Interviewer: The target is ribosome-associated translation inhibitor RaiA: MNIMISGKDFSLTPALKAFVEIKIQKLFHLAPSIQSAKVELDVDRNKHKGDIFRAEISVVMRGTALKAGDKSEHMQSAILRSIEKLSRRVTTLKEKNISSHKRQ

The starting nanobody, numbered sequentially, is: QVQLQESGGGLVQPGGSLRLSCAASGRLSSNNFMSWFRQAPGKEREFVAVALSGGGGTFYADSVQGRFTVSRDDAKNTVYLQMNSLKPEDTAVYYCAIAEFYSRGKIKDYWGQGTQVTVSS

Predicted starting complex, target first:
């Protein structure tokens, strides 16, 4: 499984990268058919407070790209909420695949 | 400017325990990650553990899960690593690292000089 993590206009710290990798591993356990994950982290350099940090996570699952994102005043919260949203989309796609096989 | 000082390394037998400390000088943002990394000779530096500010939790590399505990004392700007059930493969220089998250998206990363942990029979 391949995890790509990038920061727009900044370098990721090793601790932030490790945190993301740990959390993405849990998503892979939910859906072993995920082929890859791409995490894009971003910061709003014009804000002093509020939703400064943004995360967007996309996965490829049987050739289909699924993505979710969120913003927060804390980078870890943006990441966690994005993963939660993506987990729901992954679950929905898994359920559609089960139903499709039954109809065959 | 933040400076980090690790302590608590040493020589220990397999199955033994050590407690590492890392004190940060200067003021830290309220939004930070306090982490431990390690590097064995000839190996790449690897993640060990992280403690998030504001009660955000602790997270560990698989290789140390259940044996190591990271904790922090925000009043002292200090992060700890309690290492139990030590194995020869835990032999490495252990580094403290702190990542700070600021307004306007500024992120700062600080590293200590490292402390040697040697696990040998």
């Amino acid at each position: 499984m391949n995890i790509m993590i990038s920061g727009k206009d900044f370098s990721l710290t090793p601790a932030l990268k490790a945190f993301v990798e740990i959390k993405i591993q849990k998503l892979f356990h939910l859906a072993p058919s995920i082929q890859s994950a791409k995490v894009e982290l971003d910061v709003d350099r014009n804000k002093h407070k509020g939703d400064i940090f943004r995360a967007e996570i996309s996965v490829v699952m049987r050739g289909t790209a699924l993505k979710a994102g969120d913003k927060s005043e804390h980078m870890q919260s943006a990441i966690l909420r994005s993963i939660e949203k993506l987990s729901r989309r992954v679950t929905t796609l898994k359920e559609k695949n089960i139903s499709s096989h039954k109809r065959q | 400017q933040v400076q980090l000082q690790e302590s608590g390394g040493g020589l220990v037998q397999p199955g033994g325990s050590l407690r590492l400390s890392c004190a940060a000088s200067g003021r830290l943002s309220s939004n930070n990650f306090m982490s431990w990394f390690r590097q064995a000779p000839g190996k790449e530096r690897e993640f060990v553990a992280v403690a998030l500010s504001g009660g955000g939790g602790t997270f560990y590399a698989d290789s140390v899960q259940g044996r190591f505990t990271v904790s922090r004392d925000d009043a002292k700007n200090t992060v700890y690593l309690q290492m139990n059930s030590l194995k020869p493969e835990d032999t490495a220089v252990y580094y403290c690292a702190i990542a700070e998250f600021y307004s306007r998206g500024k992120i700062k990363d600080y590293w200590g000089q490292g402390t040697q942990v040697t696990v040998s029979s």

All structures and binding effects here are computed rather than measured.

What does I107L do?

Designer: The binder's Ile107, in CDR3, rests against target Phe10. With leucine, predicted affinity decreases sharply. No reliable pose emerges, so contacts cannot explain why, though side-chain shape may matter.

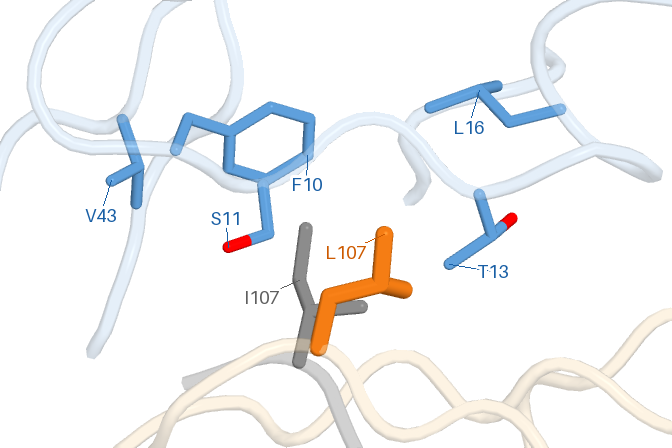
I107L near target Phe10, Thr13 and Leu16, with the old side chain gray, the new one orange and target residues blue. These views use one predicted model apiece and draw its polar contacts as dashes; the text follows the consensus of the predictions, so the two can differ.

Interviewer: What about N31Q with I107F?

Designer: Asn31, in CDR1, touches target His74, while Ile107 meets target Phe10. The pair brings a large predicted loss. Again the binder cannot be placed with confidence, and neither mutation can be blamed alone.

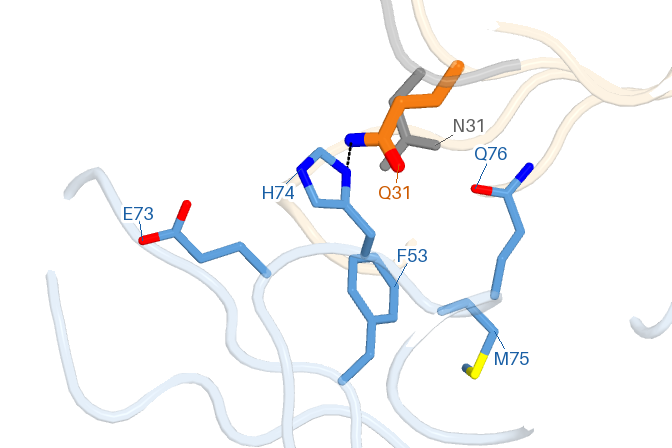
N31Q beside target Glu73, His74 and Gln76.

Interviewer: And A99E?

Designer: Ala99, in CDR3, contacts target Thr13. This variant is expected to be a stronger binder and becomes the baseline. Glu99 hydrogen-bonds to target Thr13 and the backbone of Ala15 and Leu16. It probably caps the start of that helix, where exposed backbone amides welcome an acceptor.

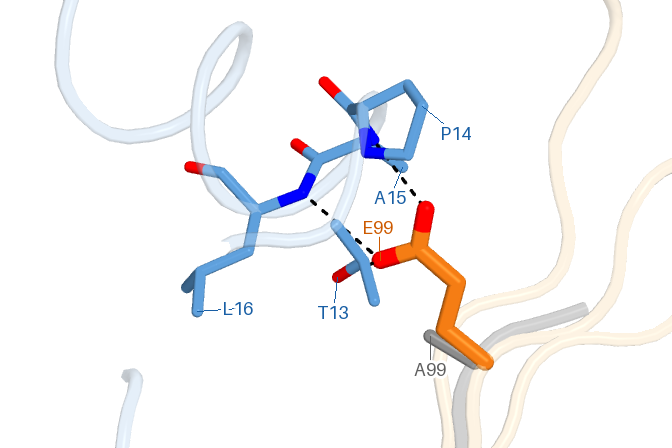
A99E with target Thr13, Pro14, Ala15 and Leu16.

Interviewer: How do N31H and Y102I fare together?

Designer: Asn31 touches target His74 and bonds to the Glu73 backbone; CDR3's Tyr102 grazes target Phe53. Predicted binding is greatly reduced. His31 contacts target Phe53, His74, Met75 and Gln76, Ile102 brushes target Asp51, and CDR3 loses its packing on target His48. That rearrangement may outweigh the added contacts, but the mutations' effects cannot be separated.

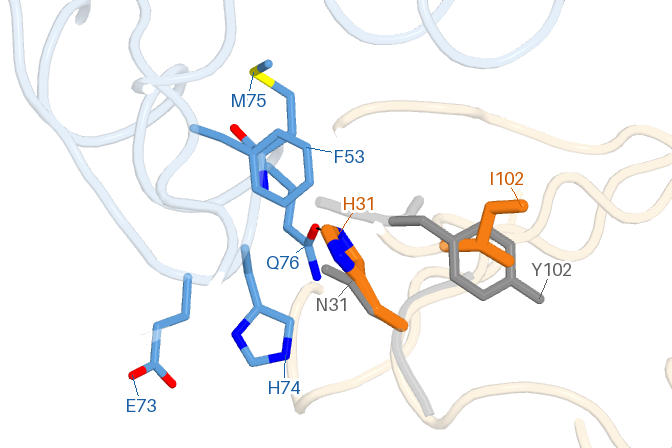
The N31H, Y102I variant with target Phe53, His74, Met75 and Gln76.

Interviewer: What happens with I107V?

Designer: In the baseline, Ile107 lies against target Phe10 and Thr13. Predicted binding is essentially unchanged, so isoleucine stays. Valine keeps the Phe10 contact, suggesting that a smaller side chain with the same beta branching suffices.

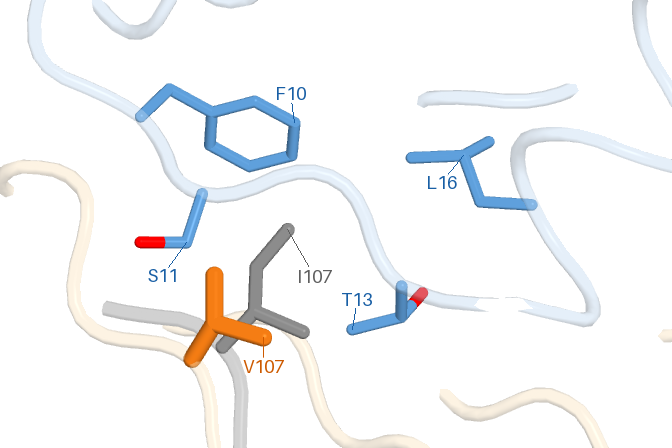
I107V near target Phe10 and Thr13.

Interviewer: And E99V?

Designer: Glu99 hydrogen-bonds to target Thr13 and the adjoining helix backbone. Valine is predicted to destabilize the complex severely. It touches only target Ala15, and likely leaves the polar groups at the helix tip without a partner.

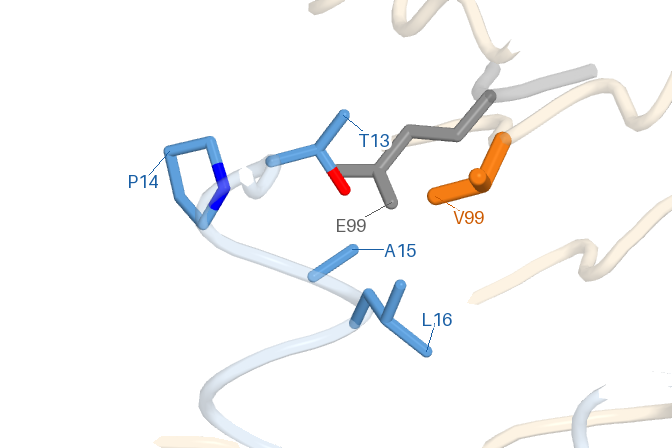
E99V with target Thr13, Ala15 and Leu16.

Interviewer: What about combining S29F and I107V?

Designer: CDR1's Ser29 has no persistent target contact, and Ile107 touches target Phe10 and Thr13. Predicted affinity increases, and both mutations enter the baseline. Val107 keeps those contacts, binder Phe101 gains target Phe10, and Phe29 has no steady partner. Since I107V alone is neutral, S29F seems to contribute, perhaps through loop conformation or only together with valine.

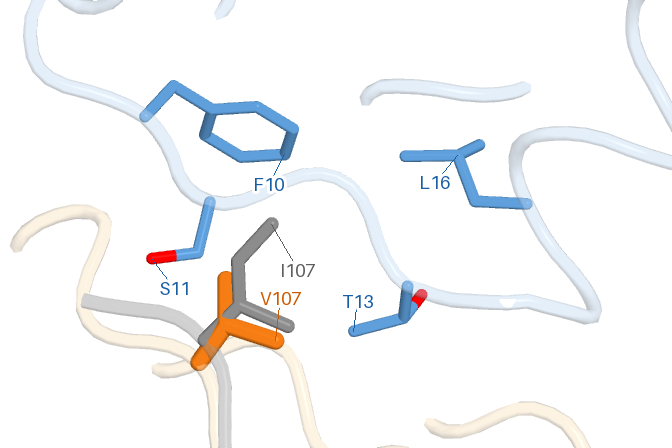
I107V beside target Phe10, Ser11, Thr13 and Leu16.

Interviewer: How about G105F with D109I?

Designer: Both are in CDR3. Gly105 skims target Phe10, Val43, Ile52 and Phe53, and Asp109 grazes target Pro14. The variant is expected to be a weaker binder. Ile109 settles against Pro14, but Phe105 finds no lasting contact. The loop may need glycine's compactness or aspartate's polarity; this pair cannot tell us which.

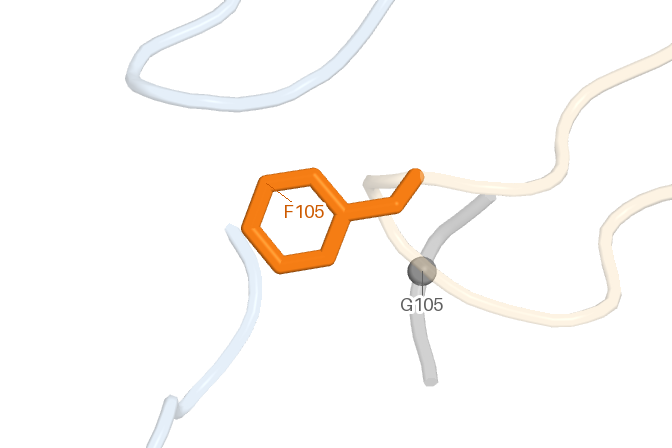
G105F, with the old binder laid onto the new pose and no target residue close enough to draw.

Interviewer: What does E99T do?

Designer: Glu99 still bonds to target Thr13 and the backbone of Ala15 and Leu16. Threonine gives a predicted gain and joins the baseline. It only brushes Thr13 and Ala15, while hydrogen bonds appear from binder Asn31 to the target's Glu73 backbone and from the binder's Asn32 backbone to target Gln76. A small polar residue may let the binder reseat. Similarly shaped valine fares badly on an earlier baseline, hinting that the hydroxyl matters.

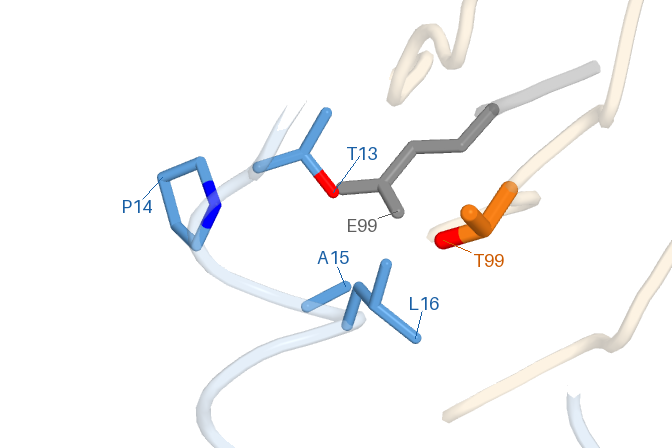
E99T near target Thr13 and Ala15.

Interviewer: And F33I with L52S?

Designer: CDR1's Phe33 covers target Ala15 and Leu16, and CDR2's Leu52 meets target Phe19 and Gln76. The predicted loss is large. Ile33 contacts Gln76 instead, and Ser52 hardly reaches it. Together they probably strip hydrophobic cover from the target helix.

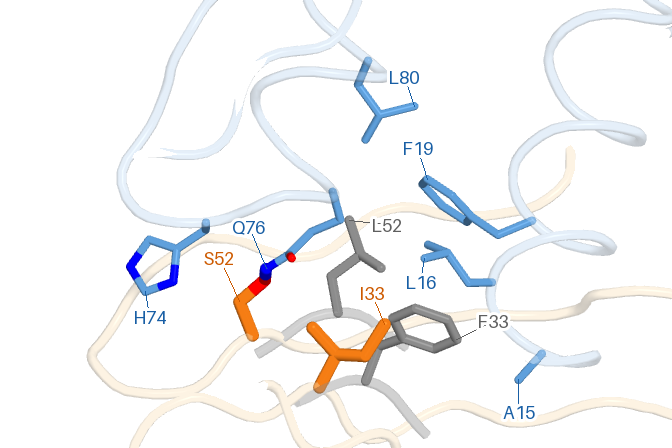
F33I and L52S with target Ala15, Leu16, Phe19 and Gln76.

Interviewer: What comes of S103P?

Designer: Ser103, in CDR3, lightly touches target Asp51. Predicted affinity holds about level, and the baseline stays. Proline makes the same glancing contact, so the serine hydroxyl appears dispensable.

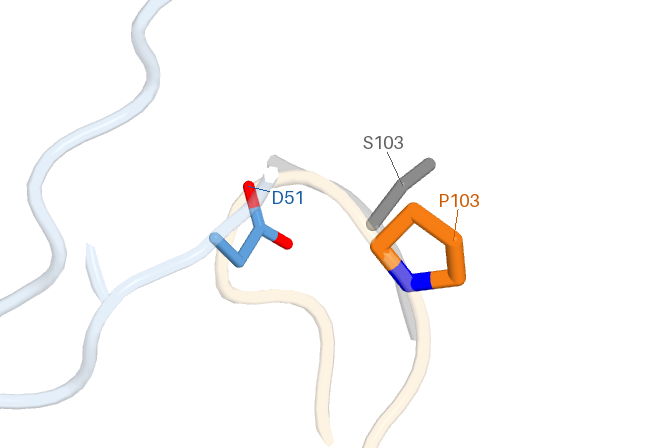
S103P beside target Asp51.

Interviewer: How does N31I fare?

Designer: Asn31 hydrogen-bonds to target His74 and the Glu73 backbone. Predicted binding is reduced. Ile31 makes no stable contact, and the bond from binder Asn32 to target Gln76 disappears. This target loop seems to prefer a compact polar partner.

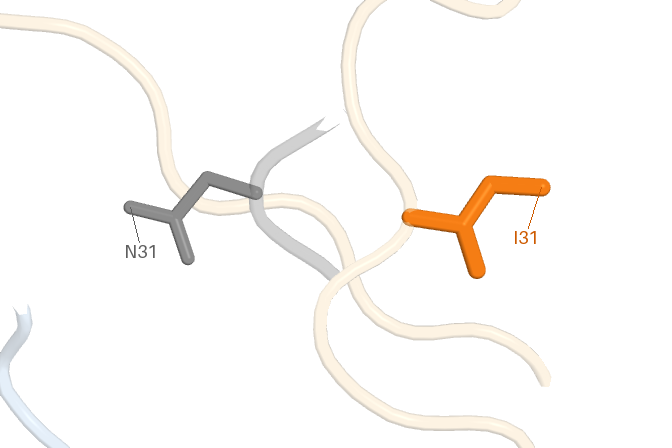
N31I, with the old binder laid onto the new pose and no target residue near enough to show.

Interviewer: What about S53Y with V107H?

Designer: CDR2's Ser53 grazes target Gln76. Val107 lies against target Phe10, Ser11 and Thr13, its backbone bonding to Ser11. This is expected to be a much weaker binder. Tyr53 has no steady contact. His107 reaches target Leu16 and bonds to the Ser11 and Thr13 backbone, but binder Gly105 loses its bonds to Ser11. Histidine may displace the loop, though tyrosine could share responsibility.

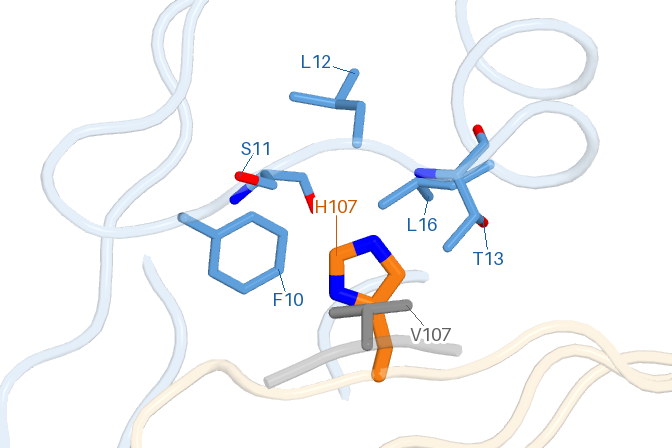
V107H with target Phe10, Ser11, Thr13 and Leu16.

Interviewer: And F33E?

Designer: Phe33 sits on target Ala15 and Leu16. Predicted affinity decreases steeply. Glu33 contacts target Gln76 instead, and binder Leu52 loses target Phe19. A charged group probably suits this nonpolar patch poorly.

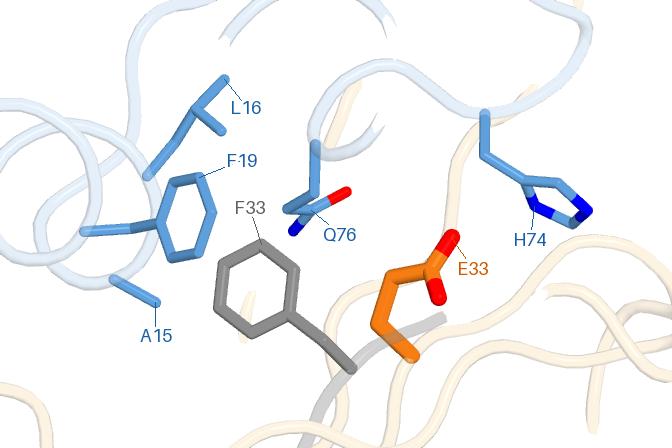
F33E near target Ala15, Leu16, Phe19 and Gln76.

Interviewer: What happens with S103K?

Designer: Ser103 only skims target Asp51. There is no clear predicted gain or loss, so serine remains. Lysine also just brushes Asp51, forming no salt bridge, which suggests a peripheral position.

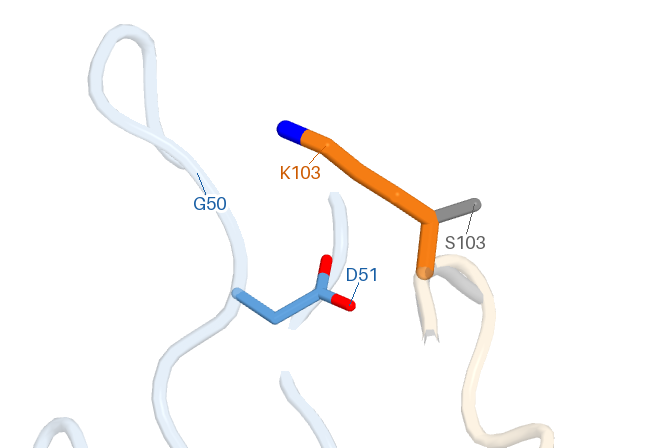
S103K beside target Gly50 and Asp51.

Interviewer: And R104K?

Designer: Arg104, in CDR3, leans on target Arg45, and its backbone bonds to target Asp51. Predicted binding is about unchanged, and arginine is kept. Lysine loses the Arg45 contact but retains the backbone bond, which may matter more.

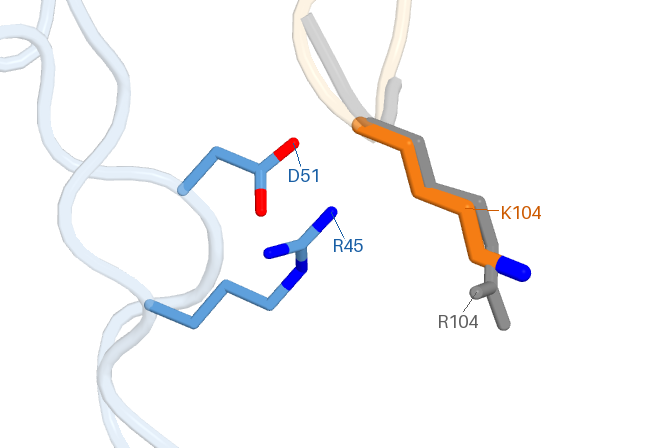
R104K with target Arg45 and Asp51.

Interviewer: Which design comes out best overall?

Designer: The one carrying S29F, A99T and I107V, expected to be a far stronger binder than the start: QVQLQESGGGLVQPGGSLRLSCAASGRLFSNNFMSWFRQAPGKEREFVAVALSGGGGTFYADSVQGRFTVSRDDAKNTVYLQMNSLKPEDTAVYYCAITEFYSRGKVKDYWGQGTQVTVSS

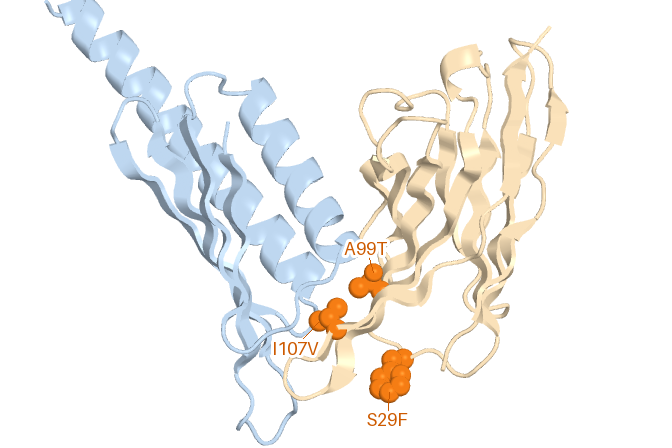
The final complex, with the target pale blue, the binder pale orange and side chains that differ from the start as orange spheres.

Interviewer: So what does this target want from a binder?

Designer: The predictions favor hydrophobic cover for the target helix bearing Ala15, Leu16, Phe19 and Ile22, supplied by binder Phe33, Phe37, Phe47, Val50, Leu52 and Phe59. Binder Phe101 adds aromatic packing against target Phe10, Phe53 and Met75.

Around that core, they favor asparagine at binder position 31, a polar residue at 99, preferably threonine, and beta-branched valine or isoleucine at 107. The backbones of binder Gly105 and Val107 hold target Ser11. Binder Phe29 may help indirectly, while 103 tolerates proline or lysine, and 104 accepts lysine.

They disfavor glutamate at 33, isoleucine at 31, valine at 99 and leucine at 107. Bulky rings at 105 or 107 and serine at 52 also look risky, although that evidence comes only from paired mutations.